# Designing a nanobody against a HemS/ChuX domain protein

An arginine on a target helix is the landmark of this site. In the starting model it hydrogen-bonds to the binder's CDR1 and CDR2 backbones while lying close to a binder arginine of like charge. The target is a haemin-degrading HemS/ChuX domain-containing protein from Bacteroidota, possibly a single domain of it. Every structure here is computed, and every statement about binding comes from a predicted score for the interface, not from measurement.

Target sequence: MNAVAESKASTLRAAWEGLKKSKPTLRIRDCAQELGVSEAELLATTVGDYSTKLEGDWTKLVERLPELGRVMSLTRNEGCVLEHKGPFQKIEIMGPPTHRMATVIGPIETRVFFSAWKFGFAVRLQTPHGLQQSIQIFDEAGNAVTKIF

Starting nanobody: QVQLQESGGGLVQAGGSLRLSCAASERTSSLYWLGWFRQGPGKEREFAAAIFSLLDATYYADSVKGRFTISRDNDKNTVYLQMNSLKPDDTAVYYCAASDSIFVVTYRRPEDYKYWGQGTQVTVSS

Predicted structure:
């Protein structure tokens, strides 16, 4: 993050912290909407604090998700939240590079379209209820694609 | 207890290349963060490079970006640091480090790494 990006990130982070104090029930996606930025942009302000930006081949990440054991896979849009608890199990990567996808069969059943996987973060957040750890994936617009807890 | 042992250090002329190896007692895929730190004379230990084994994502300090390449070989339980276009300022003891946790505060801080090697000396002459 260059000096201009760090200054913008610092200003955005301060605005987000202020919003959390004045409206403590808002979730990060709601805060992002109020601040006129994407959720990924807000989360990016925490890189080096409690998040790490992940880069690389997302197919490798998905192939190794079973190593995490029991997780909660969360996918959310404005009308629905899906929470699947359990291990990732049977995973098959397929398709040409331009339309690479995965199928996941088991307690967590989903299809993954890697063209939509643009940004990723490993998040380690201490909360009053304990340490919360997640992998969070965002599309090119910065909207959450899926999160794994 | 994970054990790490560096090798491959030595004396090299400026502009030259050197490849460091770090033998691990466990497969590198089980050590989610693998990194190289260095400590120059009279300086504090500083971050050089890291690899996140879950993605094979690589991360570099600005001072070495484009010149150093971190890699791993899971079958040989080994992490490598290929150092090209070496400068006298690269002279340091190089340490291999690992964390068996996916979630670190930042990959750049020594405090986030649980296991450490003993170090190998790299000396770059002008």
């Amino acid at each position: 993050m260059n000096a201009v990006a760090e200054s913008k990130a610092s200003t955005l982070r301060a605005a987000w912290e202020g919003l959390k104090k004045s409206k403590p029930t808002l979730r990060i996606r709601d805060c992002a909407q109020e601040l006129g930025v994407s959720e990924a942009e807000l989360l990016a302000t925490t890189v080096g604090d409690y998040s790490t930006k992940l880069e690389g081949d997302w197919t490798k990440l998905v192939e190794r998700l079973p190593e995490l054991g029991r997780v909660m896979s969360l996918t959310r849009n404005e009308g629905c939240v899906l929470e699947h608890k359990g291990p990732f199990q049977k995973i098959e990567i397929m398709g040409p590079p331009t339309h690479r996808m995965a199928t996941v069969i088991g307690p967590i059943e989903t299809r993954v379209f890697f063209s939509a996987w643009k940004f990723g973060f490993a998040v380690r957040l201490q909360t009053p209820h304990g340490l919360q750890q997640s992998i969070q994936i965002f599309d090119e617009a910065g909207n959450a694609v899926t999160k794994i807890f | 207890q994970v054990q790490l042992q560096e090798s491959g250090g030595g004396l090299v002329q400026a502009g030259g290349s050197l490849r460091l190896s770090c033998a691990a007692s466990e497969r590198t895929s089980s050590l989610y963060w693998l990194g190289w730190f260095r400590q120059g004379p009279g300086k504090e230990r500083e971050f050089a490079a890291a690899i996140f084994s879950l993605l094979d994502a690589t991360y570099y300090a600005d001072s070495v970006k484009g010149r150093f390449t971190i890699s791993r070989d899971n079958d040989k339980n080994t992490v490598y640091l290929q150092m090209n276009s070496l400068k006298p300022d690269d002279t340091a003891v190089y340490y291999c480090a690992a964390s068996d946790s996916i979630f670190v505060v930042t990959y750049r801080r020594p405090e986030d790494y649980k296991y450490w090697g003993q170090g190998t000396q790299v000396t770059v002459s002008s």

Numbering runs sequentially along each chain, without an antibody scheme. The landmark is target R64. Binder CDR2 covers its helix and the neighbouring loop around target E55, while CDR3 meets the target strands carrying T52, R124 and I135.

## Round 1: L54V and F103P

With L54V and F103P, predicted binding is about the same. In CDR2, valine keeps the leucine's contacts with target L61 and R64. In CDR3, proline retains target A122 and Q133 but gives up R124, S134 and I135, and binder D56 loses its salt bridge to target K60. The contacts do not explain why these losses cost so little. The starting design remains the running best.

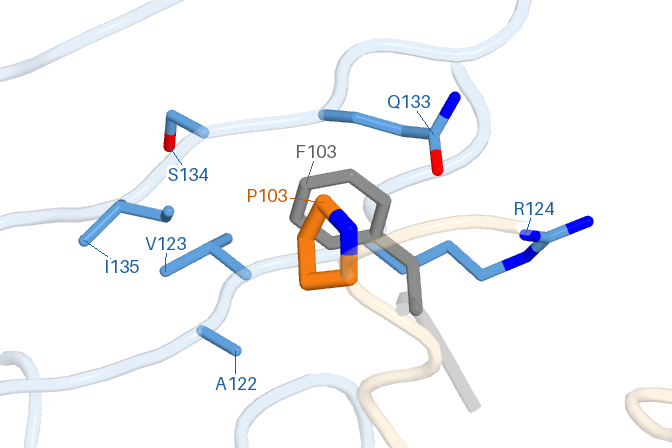
F103P beside target A122 to R124 and Q133 to I135, with the old side chain gray, the new one orange and target residues blue. In every panel, a dashed line is a polar contact in that particular model; the text counts only contacts that most of the models share.

## Round 2: F52N and A57S

The CDR2 replacements F52N and A57S lower predicted affinity. Beforehand, binder F52 rests against target L54, and binder A57 against target E55. The variant cannot be placed reliably, so a cost from making these contacts polar is only an inference. Neither replacement is kept.

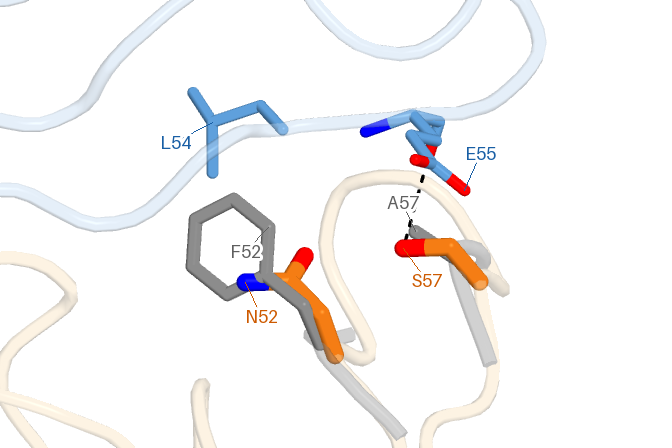
A57S and F52N with target L54 and E55.

## Round 3: F52L and F103Y

Combining F52L with F103Y is inferior by the score. The original rings touch target L54 and the strands around target R124, respectively. Leucine removes one ring and tyrosine adds a hydroxyl to the other, but without a trustworthy pose neither can be singled out. The running best stands.

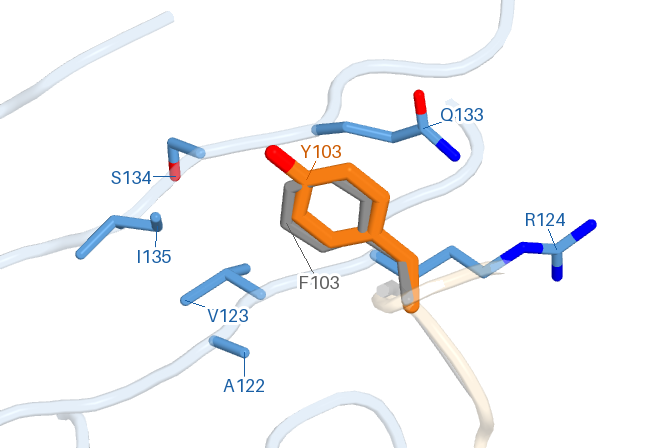
F103Y with target A122 to R124 and Q133 to I135.

## Round 4: S53T and D112E

Predicted binding is far stronger with S53T and D112E. In CDR2, threonine preserves serine's backbone hydrogen bond to target R64. In CDR3, D112 has no steady partner, whereas E112 forms a salt bridge with target R124, plausibly because glutamate reaches farther.

Binder F103 also gains a backbone hydrogen bond to target R124 while leaving A122, and binder V105 settles against target Y50 and S51. The salt bridge is an appealing explanation, but the replacements are not tested separately. Both enter the running best.

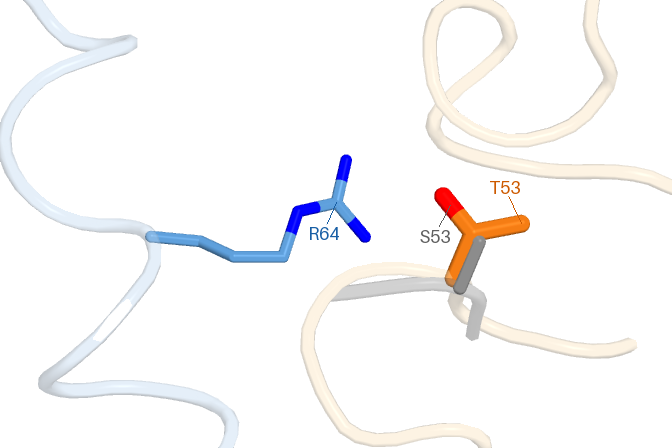
S53T with target R64.

## Round 5: Y32R and A57N

Together, Y32R and A57N are predicted to be very harmful. In CDR1, arginine turns tyrosine's hydrogen bond with target E67 into a salt bridge, but also brings positive charge near target R64. Binder N57 meets target E55 more fully than alanine does, while binder F103 loses target I135. Repulsion and lost packing may outweigh the gains, so a new charge should be judged against all its neighbours. The pair is dropped.

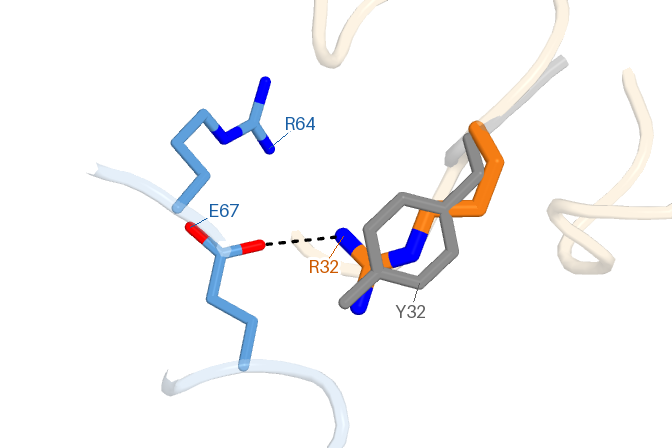
Y32R with target R64 and E67.

## Round 6: L55N and V105A

L55N and V105A give higher predicted affinity. In CDR2, leucine lies against target L54, W58 and L61. Asparagine instead hydrogen-bonds to the backbone of target E55 and D57 and touches D57, K60 and L61. An amide probably suits this loop's accessible backbone.

In CDR3, alanine trades valine's packing around target Y50 and R124 for a backbone hydrogen bond to target T52. Binder W33 also gains contact with target L54. Both replacements are carried forward.

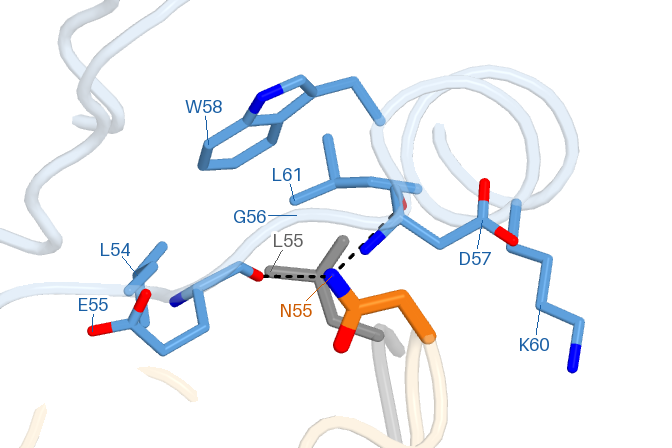
L55N with target L54 to W58, K60 and L61.

## Round 7: A105V and R109A

The CDR3 pair A105V and R109A makes predicted binding much weaker. Valine recovers contact with target Y50, S51 and R124 and keeps the bond to T52. However, alanine cannot replace binder R109's hydrogen bond to the backbone of target G48, and binder W33 leaves target L54. The added packing apparently fails to compensate, and the running best is unchanged.

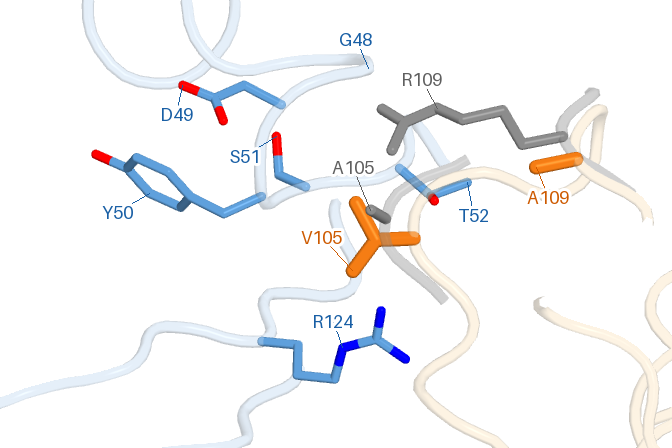
A105V and R109A with target G48 to T52 and R124.

## Round 8: Y59E and R109E

By the score, Y59E with R109E is far inferior. Binder Y59 in CDR2 and R109 in CDR3 hydrogen-bond to the target backbone at E55 and G48, respectively. No dependable pose emerges for the variant. Glutamate cannot donate such bonds and may be repelled by target E55 and D49. Both replacements are discarded.

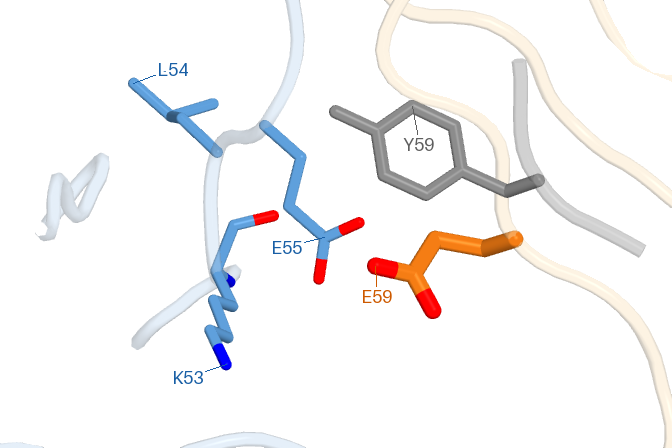
Y59E with target K53, L54 and E55.

## Round 9: S29W and F103W

Predicted affinity is much lower after S29W and F103W. In the running best, the backbone of CDR1 residue S29 bonds to target R64, and binder F103 lies across the strands bearing target R124 and I135. Tryptophan may be too bulky at either position, though the variant's placement is too uncertain to tell. Neither is retained.

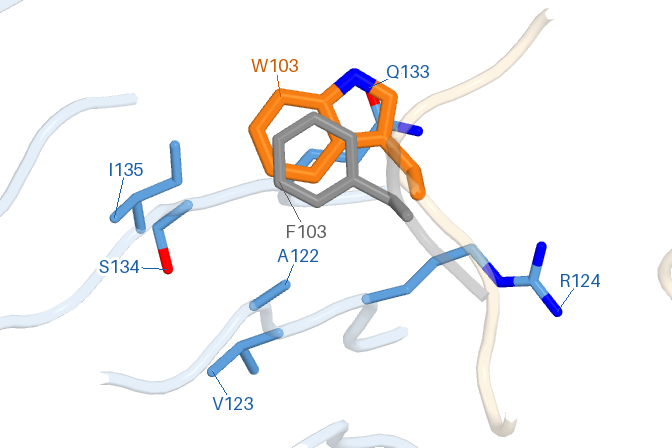
F103W with target A122 to R124 and Q133 to I135.

## Round 10: Y32L and D56Y

Y32L plus D56Y is predicted to be strongly harmful. Leucine lacks the hydroxyl that links binder Y32 to target E67. Tyrosine removes a CDR2 negative charge that only grazes target K60. The model offers no reliable new contacts to explain the size of the drop, and the running best holds.

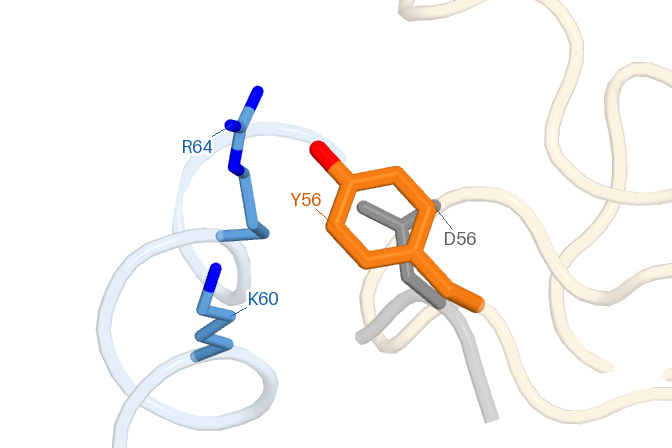
D56Y with target K60 and R64.

## Round 11: S29W and F52I

With S29W and F52I, predicted binding is far weaker. Binder W29 loses serine's backbone bond to target R64, and binder I52 only brushes target L54, where phenylalanine makes fuller contact. Binder N55 also loses its bond to target D57 and its contact with K60. This suggests that CDR2 shifts, despite gains such as a bond from binder Y59 to target K53. The pair is set aside.

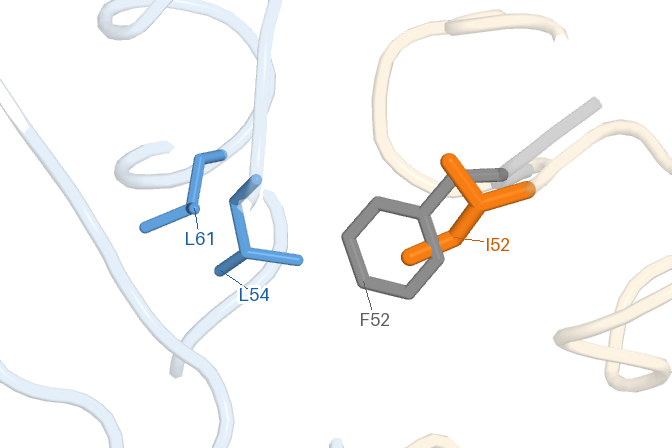
F52I with target L54 and L61.

## Round 12: A57V and A105H

The variant carrying A57V and A105H is greatly inferior by the score. Binder A57 sits against target E55, and the backbone of binder A105 bonds to target T52. Larger side chains may hinder these close approaches, although there is no convincing pose to confirm it. Both alanines stay.

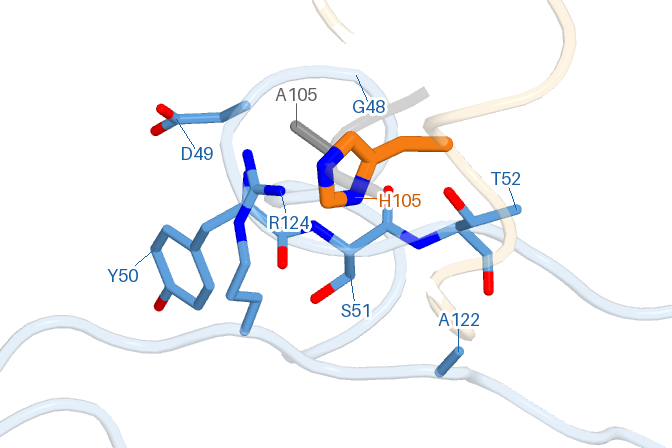
A105H laid onto the earlier design's pose, with target G48 to T52, A122 and R124.

## Round 13: F103I and E112Y

F103I and E112Y sharply lower predicted affinity. Both original CDR3 residues engage target R124, F103 through packing and a backbone bond, E112 through a salt bridge. The new arrangement is unresolved, but losing the ring and the charge together plausibly undermines this patch. Neither replacement is adopted.

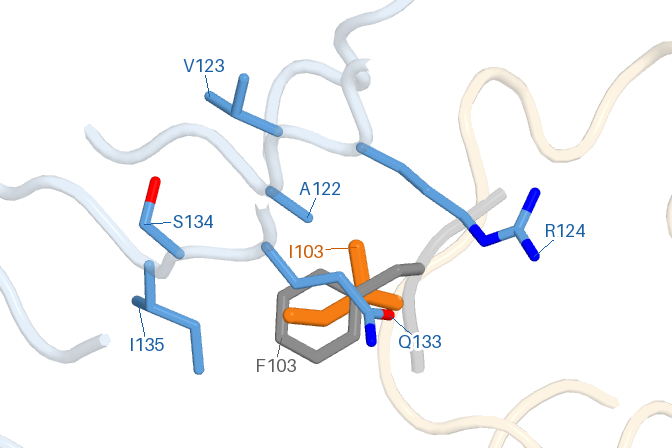
F103I with target A122 to R124 and Q133 to I135.

## Round 14: L34M and T106S

The pair L34M and T106S is predicted to be helpful. In CDR3, threonine scarcely reaches target G48 and T52, whereas serine makes a backbone hydrogen bond to T52. Removing a methyl group may let the loop settle closer. CDR1 position 34 has no steady target contact before or after, though an indirect contribution remains possible. Both join the running best.

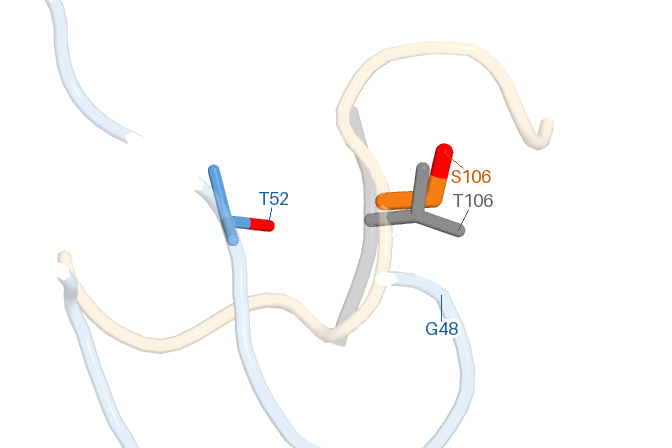
T106S with target G48 and T52.

## Round 15: N55L and A105V

Restoring the starting residues through N55L and A105V leaves predicted binding much weaker. Leucine touches target L54, W58 and L61, among others, but cannot make asparagine's bonds to the target E55 and D57 backbone. Valine adds packing against target Y50, S51 and R124, yet loses the backbone bond that alanine now makes with target G48. As in round 6, backbone hydrogen bonds seem to matter more here than extra hydrophobic contact. The reversal is not kept.

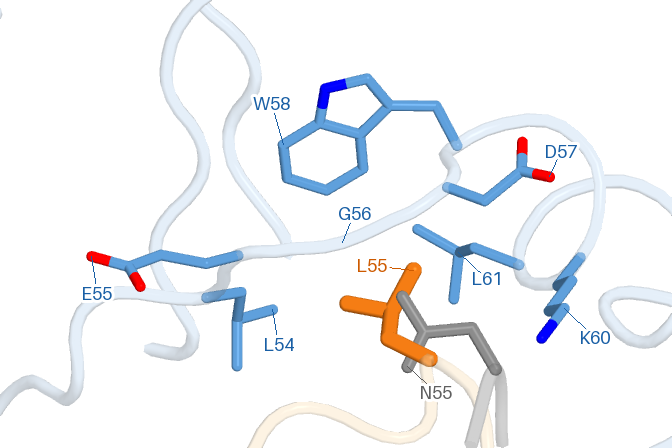
N55L with target L54 to W58, K60 and L61.

## The final design

The overall best comes from round 14 and carries L34M, S53T, L55N, V105A, T106S and D112E. Its predicted binding is far stronger than the starting design's, and its interface is modelled with confidence.

Final nanobody: QVQLQESGGGLVQAGGSLRLSCAASERTSSLYWMGWFRQGPGKEREFAAAIFTLNDATYYADSVKGRFTISRDNDKNTVYLQMNSLKPDDTAVYYCAASDSIFVASYRRPEEYKYWGQGTQVTVSS

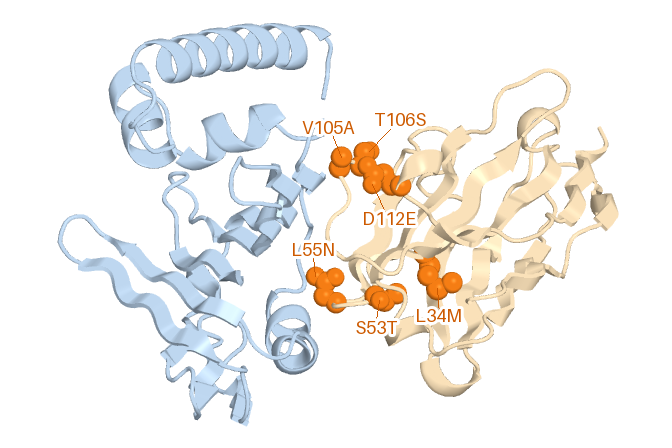
The whole final complex, with the target pale blue, the binder pale orange and side chains that differ from the start as orange spheres.

## What this target wants from a binder

The predictions favor hydrogen bonds involving backbone atoms. In CDR3, binder residues 104 to 106 bond through their backbone to target T52, with small side chains preferred at 105 and 106. Binder N55, Y59 and R109 supply side-chain donors to the target's loop backbone, while the backbones of binder S29, T53 and L54 hold target R64.

They also favor aromatic packing, with binder W33 and F52 against target L54 and binder F103 across the strands, alongside a glutamate at 112 that reaches target R124. Position 103 has some latitude, since proline is predicted to be harmless alongside L54V in the starting design.

The predictions discourage extra bulk at binder positions 29, 57 and 105, loss of the ring at 52, glutamate at 59 and 109, and added positive charge beside target R64. Because every replacement comes paired with another, these single-position preferences remain inferences.